# Fitting a minibinder to a helical face of muconolactone Delta-isomerase

How do you grip a helix whose exposed side chains are largely polar? That was the problem posed by this site on muconolactone Delta-isomerase from Pseudomonadota. The target's E18, E21, Q22 and Q25 lay along a helix beside the nonpolar L19 and L23, with a proline-containing loop nearby. Covering polar groups costs them their water, so a binder has to repay them with hydrogen bonds or good packing.

Target sequence: MLFLIHFEVTVPADTPTELKEQLRQGEHARAFEFIEAGKLRRIWRPVGTADTCCIWEADSLEELHAAVRSLPLYPYMKLSVTPLVEHPVAVAWKKEHGPMPAF

Starting binder, 83 residues: QLPPNIKELDLSSISKDDVLEMKRQIAKKYGVEVGDLEMTRILEFKISDMLTVSFKSKKTGELFIVVVSKGRLKARRVSELDQ

Co-folded model of the target and the binder:
Amino acid sequence: MLFLIHFEVTVPADTPTELKEQLRQGEHARAFEFIEAGKLRRIWRPVGTADTCCIWEADSLEELHAAVRSLPLYPYMKLSVTPLVEHPVAVAWKKEHGPMPAF
Amino acid sequence: QLPPNIKELDLSSISKDDVLEMKRQIAKKYGVEVGDLEMTRILEFKISDMLTVSFKSKKTGELFIVVVSKGRLKARRVSELDQ
């Protein structure tokens, strides 16, 4: 199953710079583990924001919840989760032309 | 304040041999001298079973972070913040 996830992260303003960088590096490393596992499929910055938008693959809501909860910055996050199904345009394209164009 | 799933560890929590290996990996990857690196902070990410260990260059003040996960070490130079 695929999920569109929007993350808003608010680190406390008085967090020392070195500590913020360690948190960020831990978050990146955990995200890389999910990329390598084929779970975090796409990741972007919404234009004009410090937010994150991603496509996440999971086999259940319980798996998705455990994965997101394991992110180091989870306690500082607000999330919105939108479950996705294939769009009829994509189904028609694949039938007529083969795979969807790559990013 | 740290999130509840993250703990700062005392600098003595990592053996001297492991600290030296971390410094060697930074030095090899970025061309910094081992003797120029000072360990400054250790974070434990308990849910993901991960450590991050920060080092600072005495010469330049550059920050380096070693991530320890699943028995592997990955060293990274800290670039400009992009958050």

The starting design laid its beta strands across that helix, while its N-terminal loop reached the target's P72, P75 and Y76. All structures and binding outcomes here were computed, and none was measured experimentally. Mutations always refer to the binder, and each variant was made from and compared with the incumbent, the best design up to that point.

## 1. R76E

The way I see it, R76E was a non-event for predicted binding. The binder's R76 had rested against target F32, whereas the glutamate lay against target Q25. Since reversing the charge hardly mattered, this strand position probably did not depend on a positive side chain. The starting design remained the incumbent.

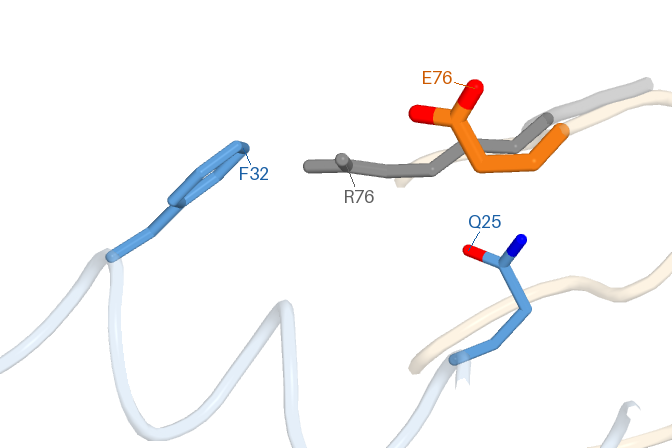
R76E with target Q25 and F32; in the close-ups, the old side chain is gray, the new one orange and the target's residues blue. In every panel, a dashed line is a polar contact in that particular model; the text goes by what most predictions agree on, which may be fewer bonds.

## 2. Q1H

Q1H made predicted binding no different, and it was not kept. The binder's first residue hydrogen-bonded to target Y76 through its backbone both before and after. A main-chain bond can survive a change of side chain, which likely explains the indifference.

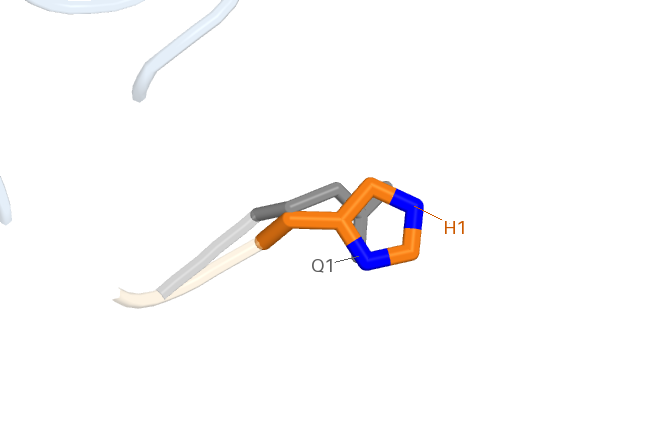
Q1H, with no target residue near enough to be drawn.

## 3. R76Y/Q83W

For the R76Y/Q83W variant, the predicted affinity declined, so both mutations were dropped. The tyrosine lay on target F32, as the arginine had. At the binder's C-terminus, Q83 had only grazed target R24 and R45, while the tryptophan packed against target V11, K20, L23, R24 and L73 and made a backbone hydrogen bond to R45.

Binder S54 did lose its packing on target Q22, but the contacts offer no clear explanation, and neither mutation can be singled out. A larger footprint was no guarantee of a better prediction.

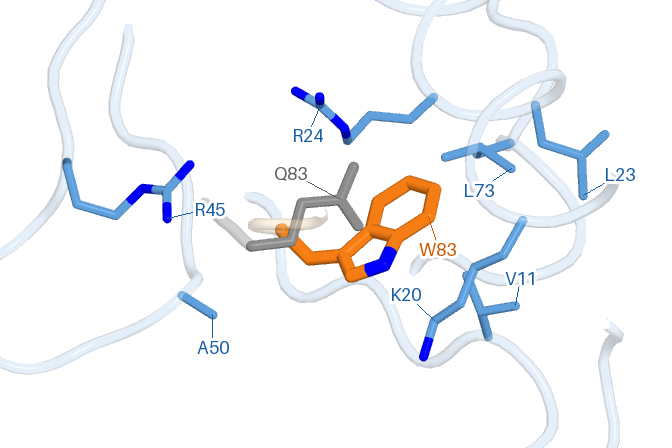
Q83W with target V11, K20, L23, R24, R45, A50 and L73.

## 4. L2V

The L2V variant, set against the incumbent, was predicted to bind about equally well and was not adopted. Binder L2 had touched target L19, but the shorter valine found no lasting partner. The bond from binder Q1 to target Y76 also went, while binder I47 gained contact with target R69. The leucine's original contact appeared dispensable.

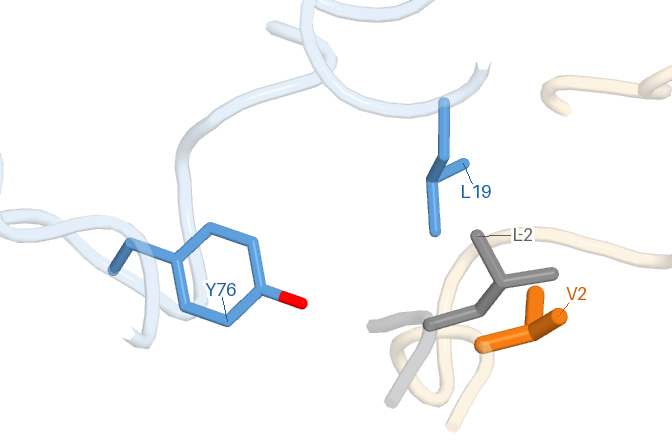
L2V with target L19 and Y76.

## 5. I6R/R41M

Following I6R/R41M, computed affinity for the target increased, and this variant became the incumbent. In the binder's N-terminal loop, I6 had packed on target L23 and P72. The arginine instead lay along target L19 and hydrogen-bonded to Y76. On the first strand, M41 preserved the old arginine's packing on target L19 and Q22 and its backbone bond to Q22, and added packing on E18. Binder S54 also gained a hydrogen bond to target Q22, though binder T52 lost its backbone bond there.

Arginine offers a greasy stem with a polar tip, plausibly a good match for a leucine beside a tyrosine. Methionine can cover a similar surface without burying a charge. The two arrived together, so the credit belongs to the pair.

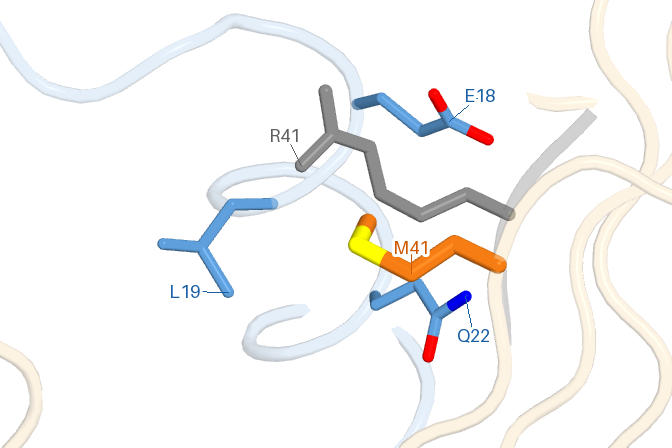
R41M with target E18, L19 and Q22.

## 6. V78A

As I read it, V78A was a gain for predicted binding, and it was carried forward. Both valine and alanine packed against target E21. With the smaller residue, binder I65 regained contact with E21, and the backbones of binder R77 and Q83 formed hydrogen bonds to target Q25 and R45, respectively. My inference is that trimming the side chain let the C-terminal stretch settle closer to the target.

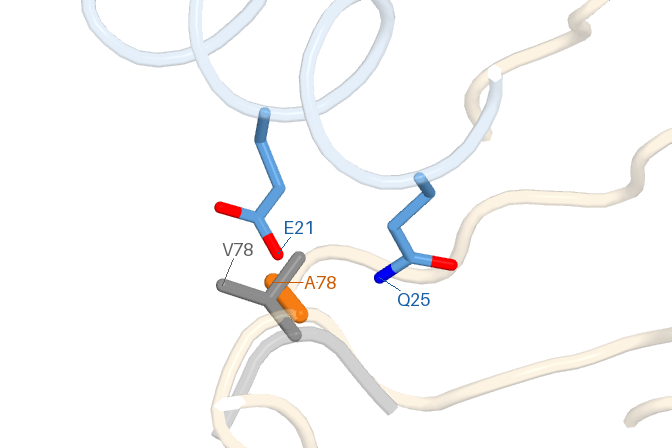
V78A with target E21 and Q25.

## 7. I42F/A78T

I42F/A78T made predicted binding much weaker and was discarded. Binder position 42 only brushed target Q22 with either side chain, and threonine at 78 still touched target E21. Farther away, binder R6 lost its hold on target L19 and Y76, and binder N5 lost its bond to the backbone of target R69.

Threonine restored a branched side chain where removing one had helped, but phenylalanine could also have disturbed the binder's own packing. This variant could not separate those explanations.

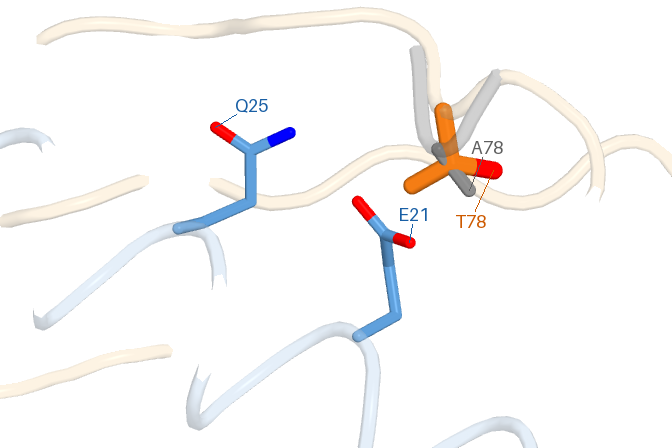
A78T with target E21 and Q25.

## 8. S54Y

For the S54Y variant, the modelled affinity fell sharply, and the incumbent stayed. Binder S54, on the second strand, had both packed against and hydrogen-bonded to target E18 and Q22. With tyrosine, the complex could not be modelled with confidence. Tyrosine also has a hydroxyl, but holds it at the far end of a ring, which probably could not fit where serine did.

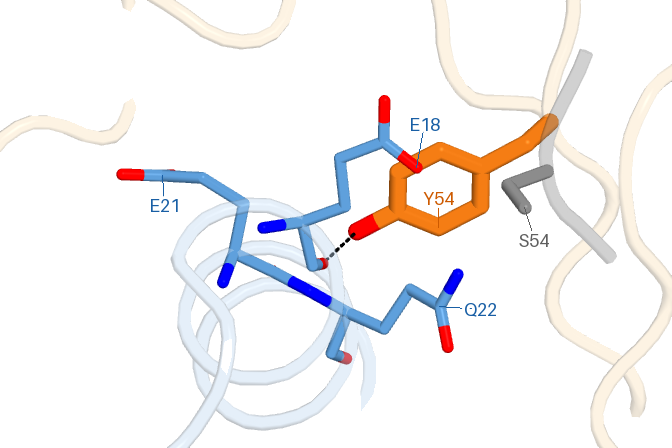
S54Y with target E18, E21 and Q22.

## 9. I47D

The I47D variant was a stronger predicted binder than the incumbent and replaced it. Binder I47, in a loop, had leaned on target R69 and S70. Aspartate kept the S70 contact and formed a salt bridge with R69, so charge pairing is the natural explanation.

Elsewhere, binder L2 gained packing and a backbone-to-backbone hydrogen bond with target P75, and binder R6 reached target L23. Binder L43 lost target L19, and binder S48 lost its bond to the backbone of target S70.

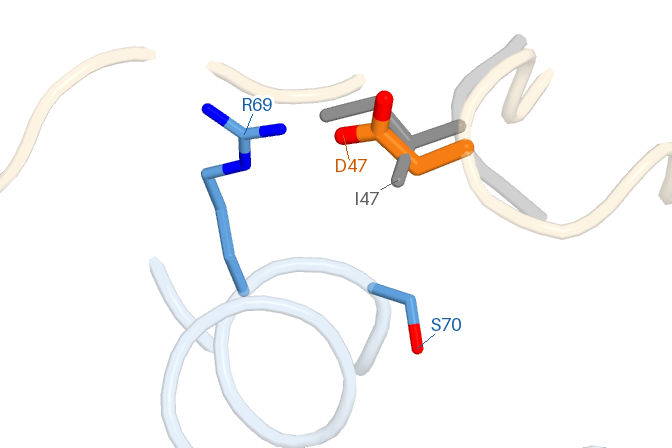
I47D with target R69 and S70.

## 10. P3K/L81E

With P3K/L81E, predicted affinity was maintained, and neither mutation was kept. Binder position 3 skimmed target P75 as either proline or lysine. Binder L81 had packed against target R24, Q25 and H28, but glutamate held no consistent contact, even with R24 as a possible partner. The leucine's packing seemed to contribute little.

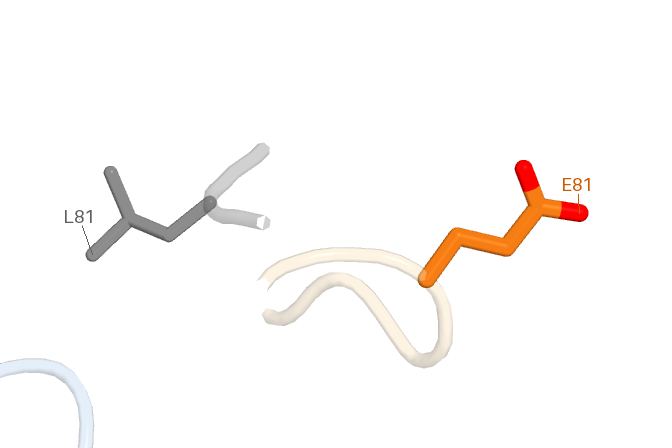
L81E, with the old binder laid onto the new pose and no target residue close enough to draw.

## 11. Q83N

To my eye, Q83N left predicted binding where it was, and the incumbent stood. The binder's last residue bonded to target R45 through its backbone, so shortening the amide side chain by a carbon left that interaction intact.

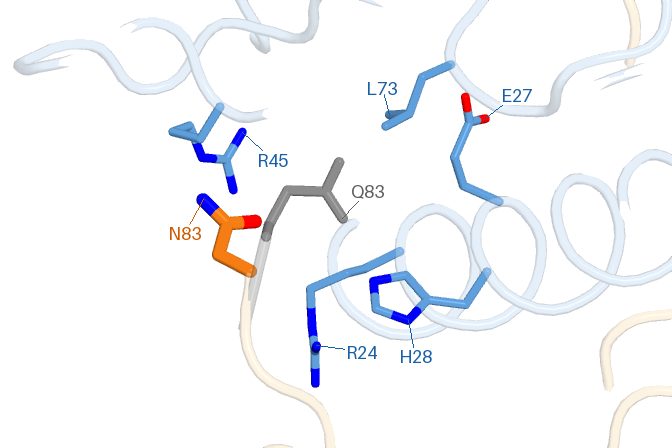
Q83N with target R24, E27, H28, R45 and L73.

## 12. L2I/I65T

L2I/I65T made computed binding far weaker and was rejected. Isoleucine at binder position 2 still packed on target Y74 and P75 but lacked the leucine's backbone bond to P75. On the third strand, binder I65 had spanned target E21, Q22 and Q25, and threonine no longer reached E21. Binder S54 also lost its hydrogen bond to target Q22.

I suspect the smaller, more polar threonine covered the helix less well. However, L2 had acquired new contacts since L2V was tolerated, so either mutation could have been responsible.

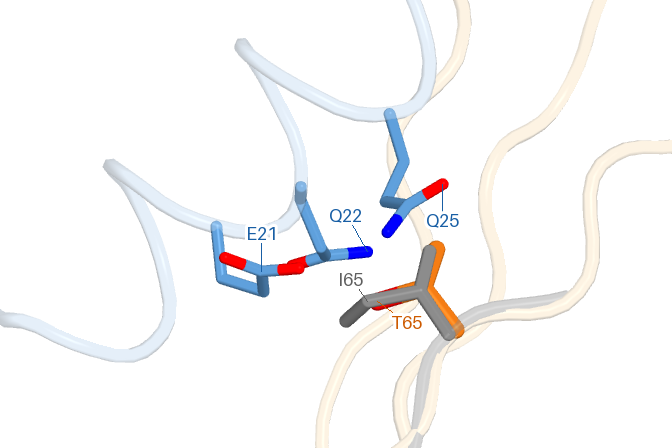
I65T with target E21, Q22 and Q25.

## 13. M50W

For the M50W variant, predicted affinity dropped steeply, so methionine stayed. Binder M50 had lain against target G26 and P72, and tryptophan gave no reliable model of the complex. Glycine leaves a shallow hollow on a helix. A flexible methionine can follow that contour, while a rigid indole was probably too bulky.

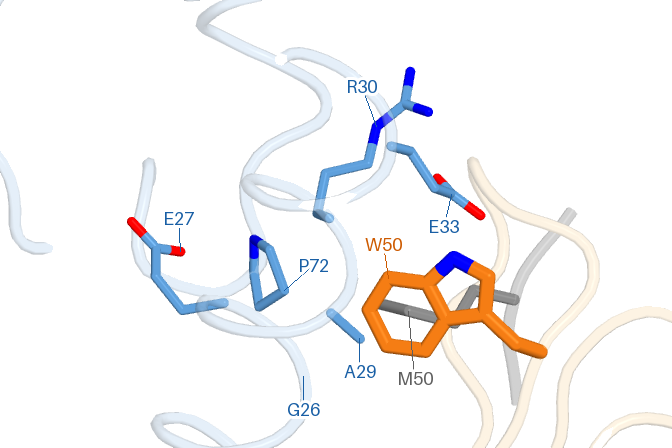
M50W with target G26, E27, A29, R30, E33 and P72.

## 14. V53S

The V53S variant matched the incumbent in predicted binding and was not taken forward. Binder V53 had scarcely met target Q22, and the serine bonded to it through the backbone. Meanwhile, binder M41 lost packing on target E18 and Q22, and binder L43 regained target L19. These gains and losses may simply have cancelled.

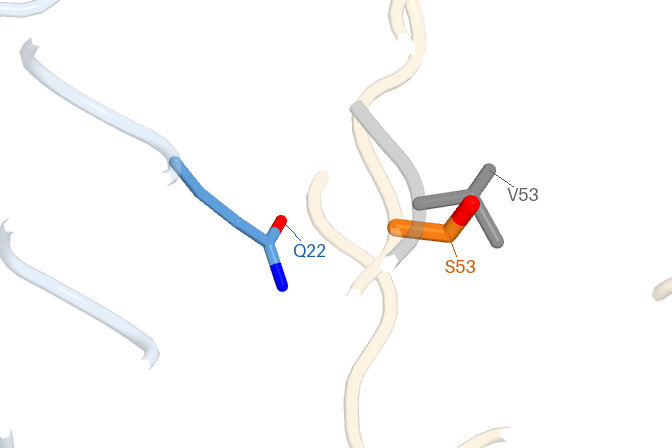
V53S with target Q22.

## 15. Q1E

After Q1E, the expected affinity held level, leaving the incumbent in place. Binder Q1 had rested on target Y76, whereas glutamate only grazed target P75. A salt bridge appeared between binder K70 and target E33 without any net benefit. As with histidine, the identity of the first residue seemed unimportant.

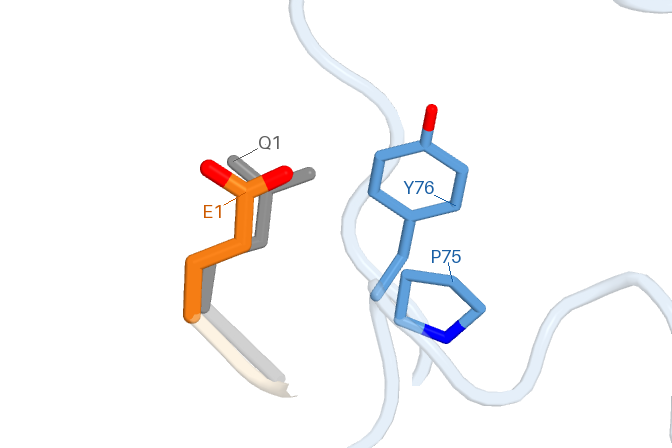
Q1E with target P75 and Y76.

## 16. L43F/E80K

The way I see it, L43F/E80K was a heavy loss for predicted binding, and it was set aside. Binder L43 had packed on target Q22, while binder E80 had no regular partner on the target. The variant yielded no trustworthy arrangement of the complex. Crowding by phenylalanine near Q22 is my guess, although the charge reversal at 80 cannot be excluded.

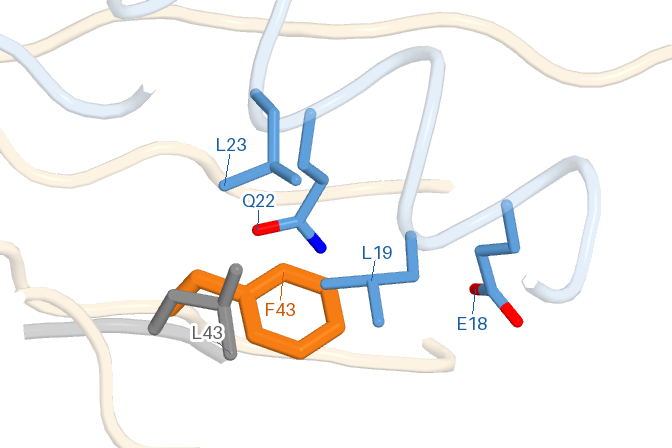
L43F with target E18, L19, Q22 and L23, the variant laid onto the earlier design's pose.

## 17. A78L

A78L made predicted binding weaker, and alanine was retained. Leucine still touched target E21, but binder L2 lost its backbone bond to target P75, binder R6 lost target L23, and binder K70 lost target E33. Extra bulk may have shifted the whole binder slightly. That reading also fits the poorer predictions with valine and with the threonine-containing pair.

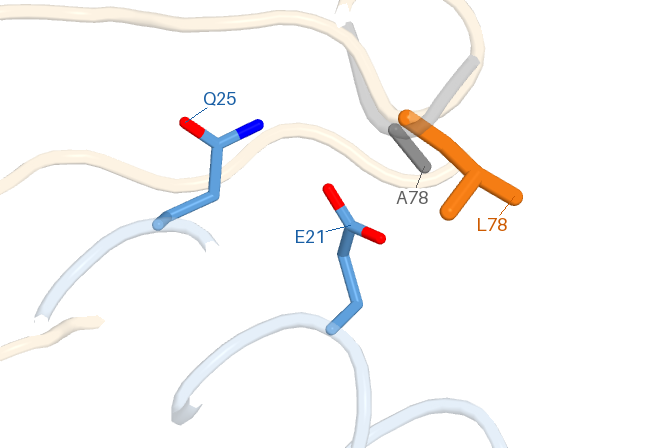
A78L with target E21 and Q25.

## 18. L81D

For the L81D variant, the predicted affinity held steady, and the mutation was not kept. Aspartate gave up the leucine's packing on target R24, Q25 and H28, and the backbone bond from binder Q83 to target R45 disappeared too. Like glutamate at this position, it suggested that these tail contacts were expendable.

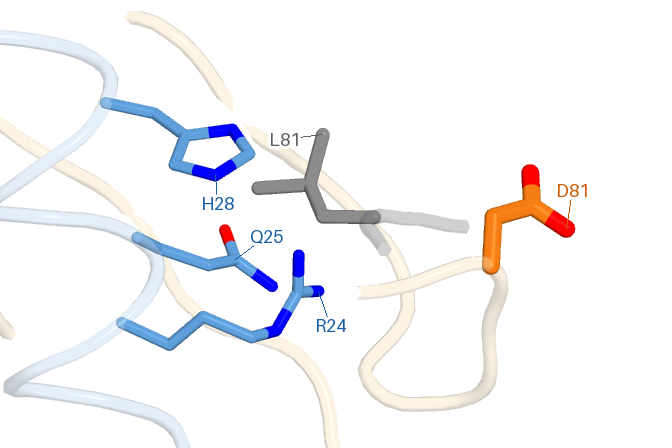
L81D with target R24, Q25 and H28.

## What the predictions favor on this target

The best design was variant 9, carrying I6R/R41M/I47D/V78A. Its predicted binding was far better than that of the starting design, and its interface was modelled with confidence.

Final binder: QLPPNRKELDLSSISKDDVLEMKRQIAKKYGVEVGDLEMTMILEFKDSDMLTVSFKSKKTGELFIVVVSKGRLKARRASELDQ

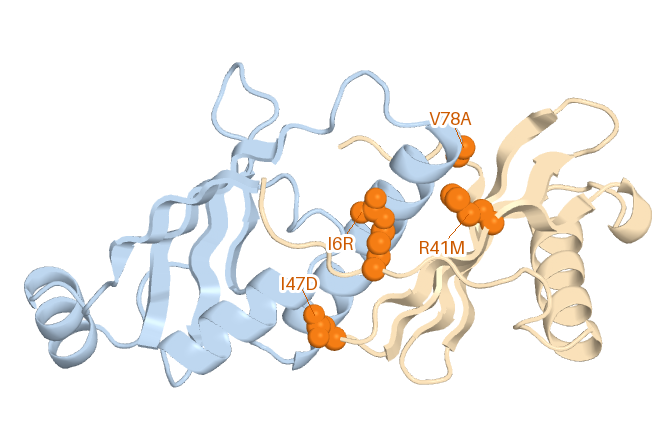
The whole final complex, with the target pale blue, the binder pale orange and the side chains that differ from the start as orange spheres.

The predictions favored a close fit around target E18, E21 and Q22. Small hydroxyl residues on the binder supplied hydrogen bonds: T40 to target E18, T52 to target Q22, and S54 to both. Around them, binder M41, L43, L63 and I65 provided nonpolar cover, while the flexible M50 lay over target G26 and P72. Of these, only S54 and M50 were changed alone, and each only to a large aromatic.

Toward the edges, the models preferred a small alanine at binder position 78, facing target E21, and an acidic residue at 47, facing target R69. Arginine at binder position 6, reaching target L19, L23 and Y76, was favored as a pair with M41. Binder positions 1, 3, 53, 76, 81 and 83 tolerated some substitutions without benefit.

The main thing to avoid, according to these predictions, was added bulk against the target's helix, at binder positions 50, 54 and 78 and possibly 43. I would also keep L2 and I65 until their roles are separated. What the models rewarded was compact packing, short polar side chains at the center and a matching charge at the rim.